# Mutating a nanobody against an Orientia repeat protein

The target is a tetratricopeptide repeat protein, or possibly one domain of it, from Orientia tsutsugamushi.

Target sequence: MFKYRPDFLDAYNNKGTALYILEQYQDAIENFDFDIKYQPDFSDAYNNKGIALNKLRQHQEAVESCNLAIKYDSDNVYAYQLANELAKKIKKSNLRIITD

Starting nanobody: QVQLVESGGGLVQAGGSLRLSCAASGFIDNILLMRWYRQAPGKEREWVAAILWATGNTYYADSVKGRFTISRDNAKNTVYLQMNSLKPEDTAVYYCNVLLQSRGGSILDYWGQGTQVTVSA

Backbone model:
Amino acid sequence: MFKYRPDFLDAYNNKGTALYILEQYQDAIENFDFDIKYQPDFSDAYNNKGIALNKLRQHQEAVESCNLAIKYDSDNVYAYQLANELAKKIKKSNLRIITD
Amino acid sequence: QVQLVESGGGLVQAGGSLRLSCAASGFIDNILLMRWYRQAPGKEREWVAAILWATGNTYYADSVKGRFTISRDNAKNTVYLQMNSLKPEDTAVYYCNVLLQSRGGSILDYWGQGTQVTVSA
């Protein structure tokens, strides 16, 4: 795991992305939530939140975020990739998957 | 959509050297960084080294500092790991990772299939 590296934050313009790179996933999610607050239909922010939630093994919340990413842009191919990965991790016992 | 191909693994005696390569291919947009991880049998995957694509800055886990060097060839979307003074404890499957960002801002996190490094006493 990376230790905190301020030069990562300086090198990237989006703070949530920089925090994700530093593997500070909860802090990254807070910043993606800020992006969503200012643009509630921002498909890529929901996808990024879902990816970070998946890293924290919060798979149900990741599915919810992924579904919103697809809702706000049904052509967001990256959200379908995330959905496929989540399906593999959860073994589909109680997870609804939007991958077909 | 993006494929990572690691190569250069093998069997080497303690004290020896290996150089790993990882080439990213397919639809590659804005690379944020490339990283090496490793996973020894029965252990969790651990980070080894990283290189920021925008700056070329390099970072290392404490266990490999001074022995391993990460480098890149931007034109080939390729990262290298020079591993010197290898120890039996370095035995692991080594994985390449690339972090990309789409034009819309989505983060894309791709992994290679891994290459085995075995260091015998």
């Amino acid at each position: 795991m990376f230790k905190y590296r301020p030069d990562f934050l300086d090198a990237y313009n989006n703070k949530g992305t920089a925090l994700y790179i530093l593997e500070q996933y909860q802090d990254a999610i807070e910043n993606f939530d800020f992006d969503i607050k200012y643009q509630p239909d921002f498909s890529d922010a929901y996808n990024n939140k879902g990816i970070a939630l998946n890293k924290l093994r919060q798979h149900q919340e990741a599915v919810e975020s992924c579904n919103l990413a697809i809702k706000y842009d049904s052509d967001n191919v990256y959200a379908y990739q995330l959905a496929n990965e989540l399906a593999k991790k959860i073994k589909k016992s109680n997870l609804r998957i939007i991958t077909d | 959509q993006v494929q990572l191909v690691e190569s250069g693994g093998g069997l080497v005696q303690a004290g020896g050297s290996l150089r790993l390569s990882c080439a990213a291919s397919g639809f590659i947009d804005n690379i944020l960084l490339m990283r090496w991880y490793r996973q020894a049998p029965g252990k969790e995957r651990e980070w080894v080294a990283a290189i920021l694509w925008a700056t070329g800055n390099t970072y290392y886990a404490d266990s490999v500092k001074g022995r391993f060097t990460i480098s890149r060839d931007n034109a080939k979307n390729t990262v290298y790991l020079q591993m010197n003074s290898l120890k039996p404890e370095d035995t692991a499957v080594y994985y390449c990772n690339v972090l990309l960002q789409s034009r819309g801002g989505s983060i894309l996190d791709y992994w290679g299939q891994g290459t085995q490094v075995t260091v015998s006493a």

The target's site comprises Thr17, Tyr20, Ile21, Asp44, Asn47, Asn48, Ile51, Lys55, Tyr78, Gln81 and Leu82 in helices, with Glu23, Phe42 and Asn76 in loops. Numbering is sequential along each chain and follows no antibody scheme.

All structures and binding effects here are a model's predictions, not measurements. Each trial mutates the current lead, the best design so far, and is compared with it. The first lead is the starting nanobody, which has no reliably modelled position on the target.

## Trial 1: Ser106Val

What would you expect Ser106Val, in the binder's CDR3 loop, to do to binding?

Prediction: Probably weaken it. Valine replaces a small hydroxyl side chain with a branched, nonpolar one. Neither version docks convincingly, so contacts cannot explain the decline. Serine stays.

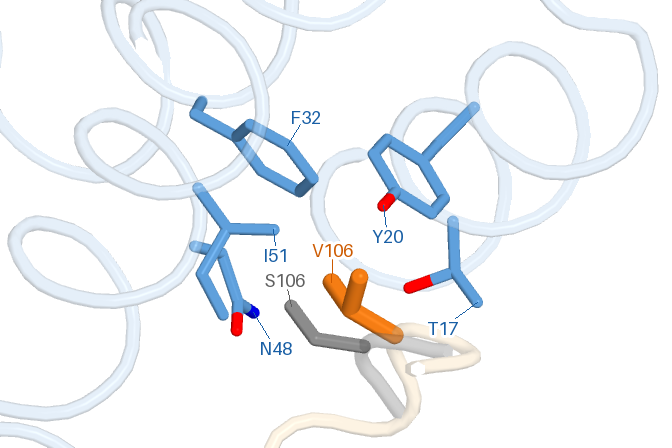
Ser106Val near target Thr17, Tyr20 and Asn48, with the old binder laid onto the new pose, the old side chain gray, the new one orange and target residues blue. Each close-up shows one of several predicted models, with close polar atoms joined by dashes; the text counts only contacts that most of the models share.

## Trial 2: Asp109Glu

Up, down or flat: binding after Asp109Glu in CDR3?

Prediction: Up. The previously unplaced nanobody now takes a defined position, with Glu109 forming a salt bridge to the target's Lys55. Both residues are acidic, so glutamate's extra methylene presumably supplies the needed reach. This becomes the current lead.

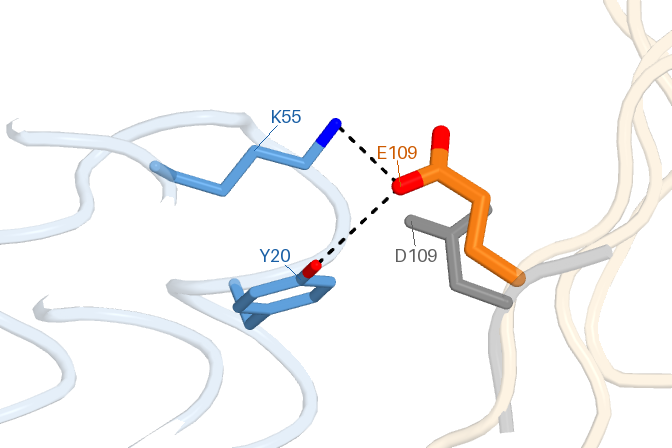
Asp109Glu with target Tyr20 and Lys55.

## Trial 3: Leu108Glu

Any binding benefit from Leu108Glu in CDR3?

Prediction: None, it is a major liability. Leu108 rests against the target's Tyr78, while the glutamate variant has no dependable placement. A negative charge may be costly beside that aromatic ring. Leucine stays.

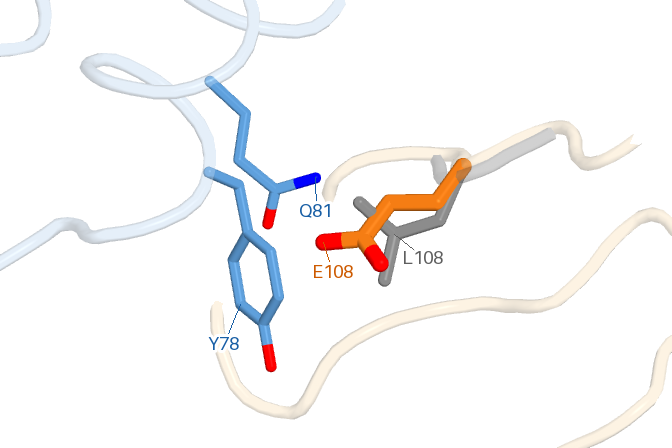
Leu108Glu laid onto the earlier pose, with target Tyr78 and Gln81.

## Trial 4: Ser106Arg

Is Ser106Arg likely to strengthen binding?

Prediction: No, it probably weakens it. In the current lead, Ser106 hydrogen-bonds to the target's Asp44 and Asn47 and lies against Tyr78. With arginine, the docking becomes uncertain. Its charge could complement Asp44, but it may be too long for a spot that suits serine. The mutation is dropped.

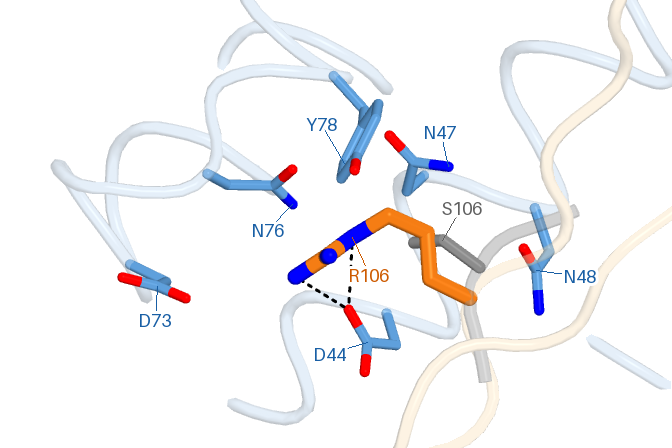
Ser106Arg with target Asp44, Asn47 and Tyr78.

## Trial 5: Gln101Ala

What should Gln101Ala, in CDR3, do to binding?

Prediction: Probably weaken it greatly. Gln101 hydrogen-bonds to the target's Thr17, and the alanine variant finds no clear position. Removing the amide plausibly costs this lead a polar anchor, so glutamine stays.

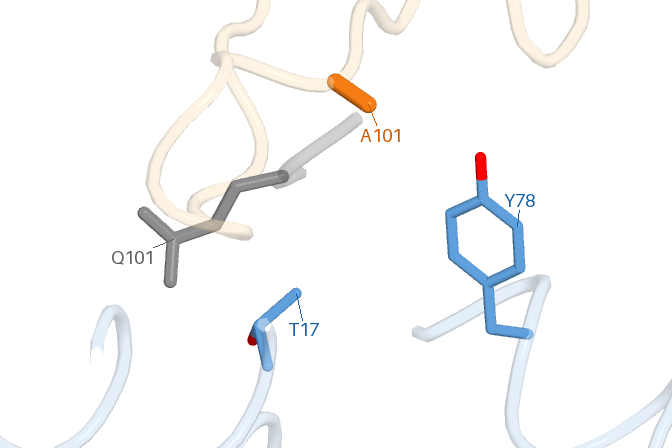
Gln101Ala with target Thr17 and Tyr78.

## Trial 6: Leu32Phe

Does binding go up, down or stay flat after Leu32Phe in CDR1?

Prediction: Sharply down. Leu32 nestles against the target's Tyr12 and Ile21, and its backbone hydrogen-bonds to Tyr12. Phenylalanine leaves the complex poorly defined. It is also hydrophobic, so its larger, rigid ring is the likelier problem. Leucine is retained.

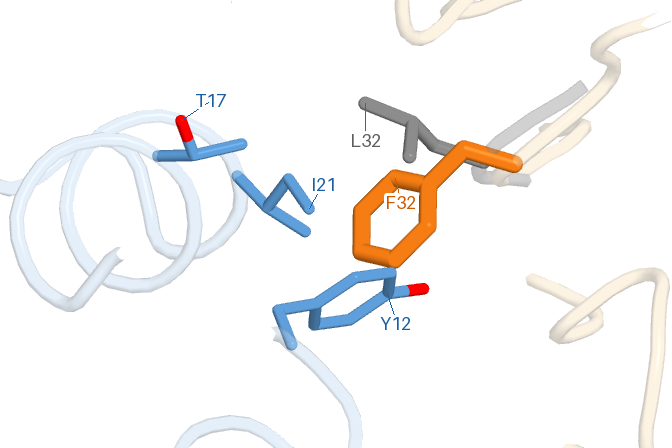
Leu32Phe laid onto the earlier pose, with target Tyr12, Thr17 and Ile21.

## Trial 7: Ala50Gly

Does Ala50Gly, in CDR2, bring any binding benefit?

Prediction: No real benefit or harm. Ala50 touches the target's Phe2, whereas glycine has no lasting contact. The binder's Trp47 also leaves Phe2, and its Tyr59 loses a hydrogen bond to target Asp7 and packing against Phe8. This suggests that these contacts near the target's N-terminus contribute little. The lead keeps alanine.

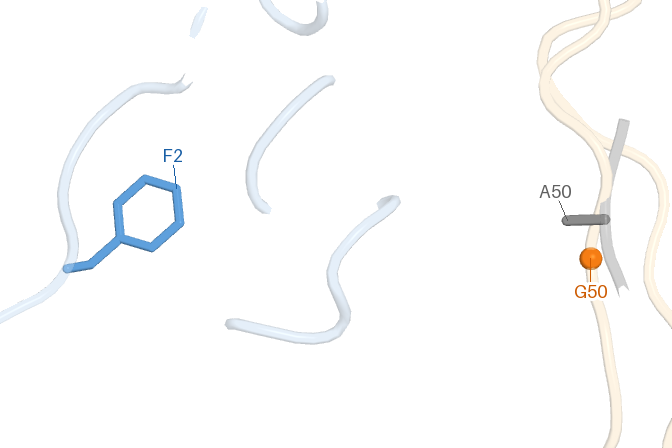
Ala50Gly with target Phe2.

## Trial 8: Gly104Tyr

Is stronger binding likely with Gly104Tyr in CDR3?

Prediction: No, it is probably much weaker. Gly104 only grazes the target's Phe42 and Asp44, and with tyrosine the model cannot settle on an arrangement. There may be no room for a ring, or the loop may need backbone angles that glycine adopts most easily. Glycine stays.

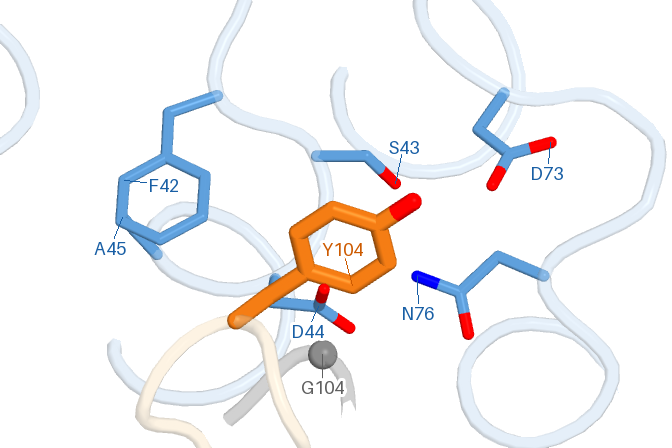
Gly104Tyr laid onto the earlier pose, with target Phe42 and Asp44.

## Trial 9: Ile107Val

How would you expect Ile107Val, in CDR3, to affect binding?

Prediction: Probably weaken it severely. Ile107 sits against the target's Thr17, Tyr20 and Asn48, with a backbone hydrogen bond to Asn48. The valine variant has no trustworthy docking. Being one carbon smaller, valine may underfill this pocket. It is not kept.

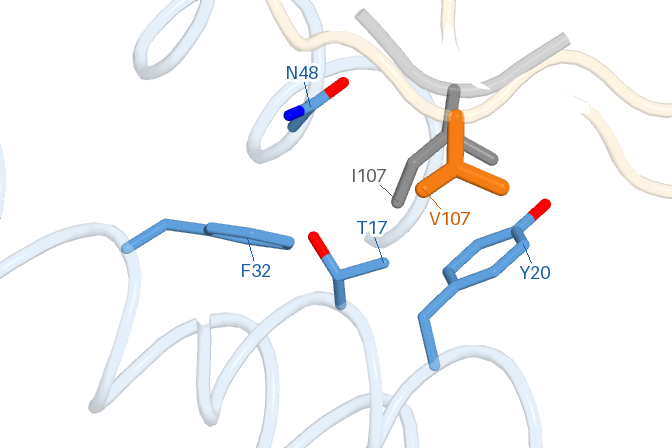
Ile107Val laid onto the earlier pose, with target Thr17, Tyr20 and Asn48.

## Trial 10: Ser106Met

Up, down or flat: binding with Ser106Met?

Prediction: Down. Methionine has no hydroxyl to offer the target's Asp44 and Asn47, serine's hydrogen-bond partners, and the binder's placement becomes doubtful. Together with valine and arginine, this points to a preference for a small polar residue. Serine remains.

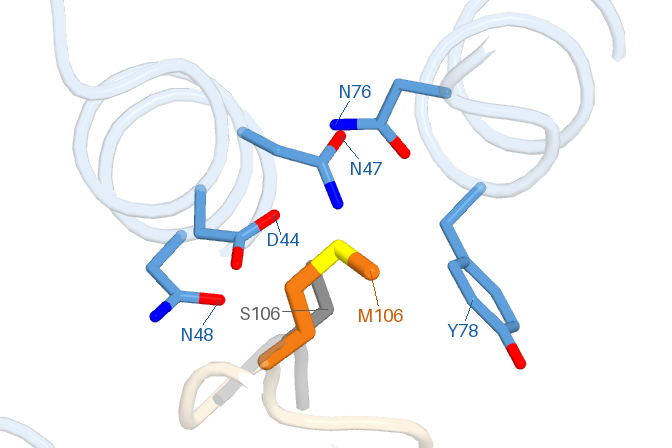
Ser106Met with target Asp44, Asn47 and Tyr78.

## Trial 11: Ile107His

Any gain in binding from Ile107His?

Prediction: None, it is a liability. Isoleucine's fit against the target's Thr17, Tyr20 and Asn48 gives way to an ill-defined complex. A flat, polar ring seems a poor substitute for an aliphatic chain here. The lead is unchanged.

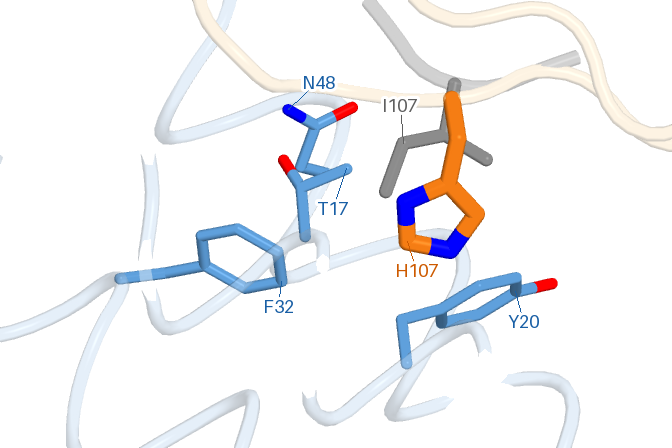
Ile107His laid onto the earlier pose, with target Thr17, Tyr20 and Asn48.

## Trial 12: Leu108Pro

Is Leu108Pro likely to tighten binding?

Prediction: No, it probably loosens it. Leucine lies against the target's Tyr78, but the proline variant cannot be placed with confidence. Proline has less reach and restricts the backbone, which could distort CDR3. It is set aside.

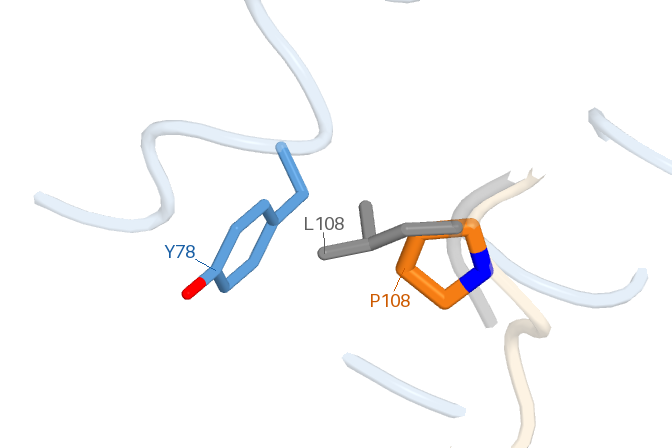
Leu108Pro laid onto the earlier pose, with target Tyr78.

## Trial 13: Leu108Gln

What do you expect Leu108Gln to do to binding strength?

Prediction: Probably increase it greatly. Like leucine, glutamine leans on the target's Tyr78, but the surrounding contacts shift. The binder's Leu100 now meets Tyr78, while its Ser106 gains a backbone hydrogen bond to Asp44 and packing against Asn47. Binder Leu32 leaves target Ile21, binder Arg35 loses its salt bridge to Glu23, and binder Gln101 loses its hydrogen bond to Thr17.

Glutamate is nearly the same shape and fares badly, so the neutral amide appears to matter, perhaps by letting CDR3 seat better. This becomes the current lead.

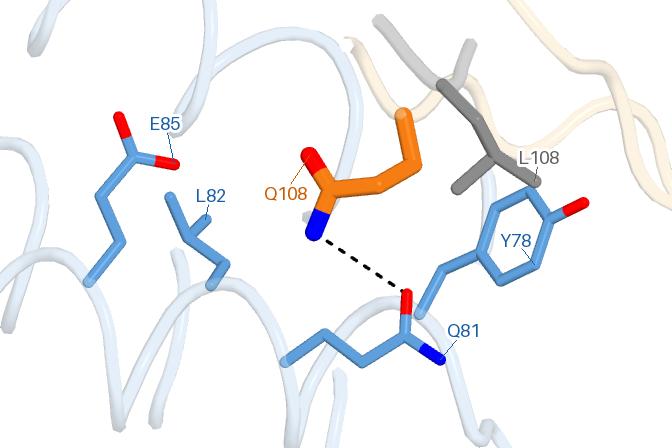
Leu108Gln with target Tyr78, Gln81 and Leu82.

## Trial 14: Ile107Gln

Binding after Ile107Gln: up, down or flat?

Prediction: Far down. In this lead, Ile107 contacts the target's Thr17, Tyr20, Asn48 and Ile51, and its backbone hydrogen-bonds to Asn47 and Asn48. With glutamine, no convincing complex emerges. The pocket apparently needs a nonpolar side chain, leaving polar bonding to the backbone. Isoleucine stays.

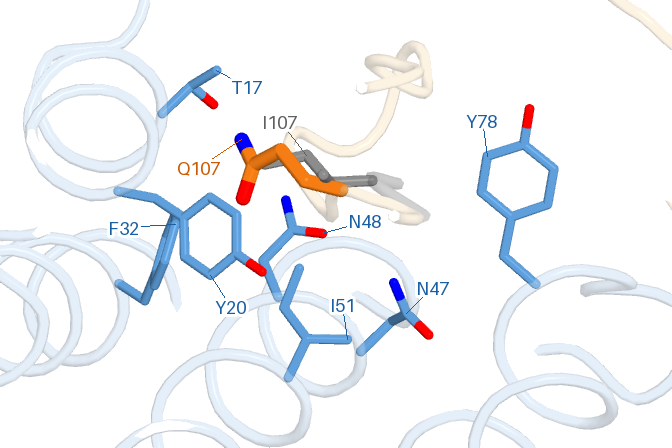
Ile107Gln laid onto the earlier pose, with target Thr17, Tyr20, Asn48 and Ile51.

## Trial 15: Gly105Leu

Is there a binding benefit from Gly105Leu in CDR3?

Prediction: None, it does serious harm. The backbone of Gly105 hydrogen-bonds to the target's Asn48, whereas the leucine variant lacks a reliable position. A side chain may block that close approach or alter the loop's shape. Glycine is retained.

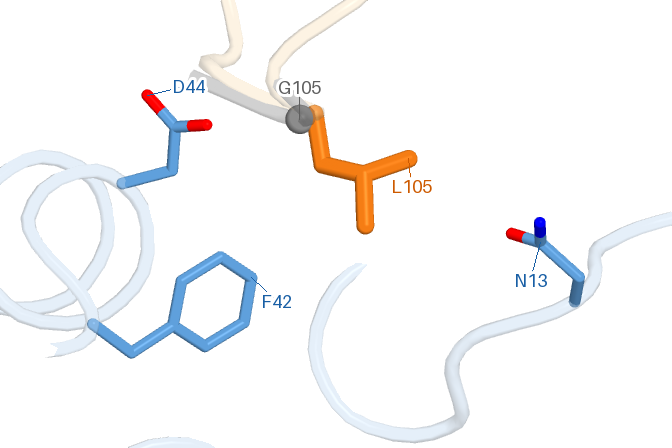
Gly105Leu with target Asn13, Phe42 and Asp44.

## Trial 16: Ile107Leu

Is Ile107Leu likely to strengthen binding?

Prediction: Yes, likely. Leucine keeps the packing against the target's Thr17, Tyr20 and Asn48 and the backbone hydrogen bonds to Asn47 and Asn48, though it no longer touches Ile51. The binder's Glu109 gains contact with Tyr20, and its Tyr59 leaves target Arg5. These changes do not clearly explain the gain, but leucine's different branching may fit better while preserving size and hydrophobicity. This becomes the current lead.

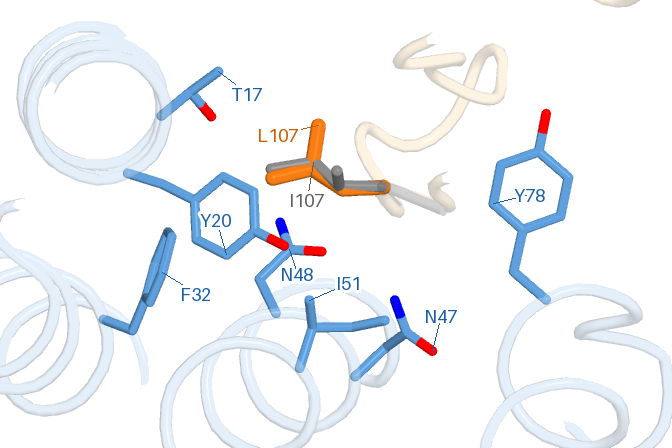
Ile107Leu with target Thr17, Tyr20, Asn47, Asn48 and Ile51.

## Trial 17: Thr55Asp

What, if anything, should Thr55Asp in CDR2 do to binding?

Prediction: Probably next to nothing. Neither threonine nor aspartate keeps up a contact with the target, so the added charge presumably has little to act on. Threonine stays.

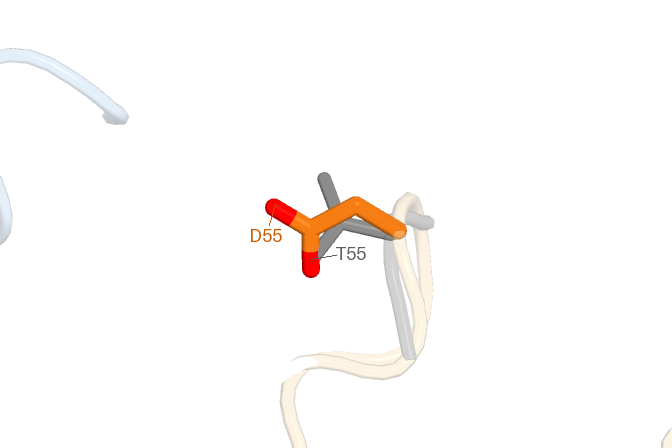
Thr55Asp with the old binder laid onto the new pose and no target residue close enough to draw.

## The resulting design

The best design overall comes from trial 16 and carries Ile107Leu, Leu108Gln and Asp109Glu. It is predicted to bind far better than the starting nanobody, through a confidently modelled interface.

Final sequence: QVQLVESGGGLVQAGGSLRLSCAASGFIDNILLMRWYRQAPGKEREWVAAILWATGNTYYADSVKGRFTISRDNAKNTVYLQMNSLKPEDTAVYYCNVLLQSRGGSLQEYWGQGTQVTVSA

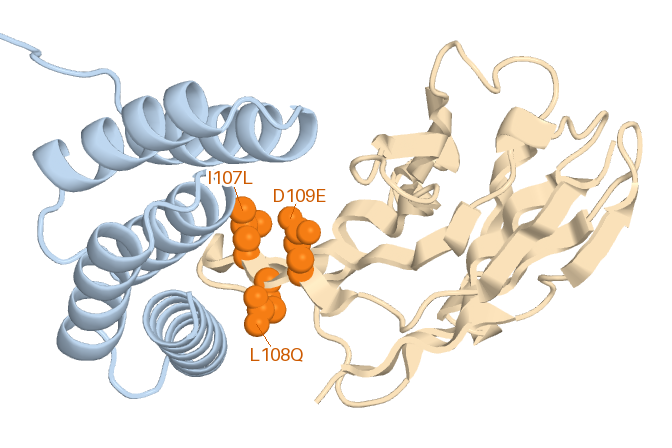
The final complex, with the target pale blue, the binder pale orange and the mutated side chains as orange spheres.

## What does this target want from a binder?

The predictions favor an interface carried by CDR3, especially binder positions 105 to 109. They favor glycine at 104 and 105, with the Gly105 backbone bonding to target Asn48, and a small polar serine at 106, bonding to Asp44 and Asn76. Position 107 does best with leucine against Thr17, Tyr20 and Asn48. Position 108 prefers neutral glutamine, which in the final model rests on Tyr78 and hydrogen-bonds to Gln81. At 109, glutamate reaches Lys55 and also hydrogen-bonds to Tyr20.

Around this core, the binder's Asp29, Leu100 and Ser102 meet target Tyr78, and its Leu33 and Leu99 cover Ile21. Its Tyr37 hydrogen-bonds to target Glu23, and its Tyr110 to Gln81.

The predictions argue against bulk at binder positions 104 to 106, smaller or polar side chains at 107, and glutamate or proline at 108. Phenylalanine at 32 and alanine at 101 are also disfavored, though both were tried only in an earlier lead. The CDR2 mutations at 50 and 55 make little predicted difference.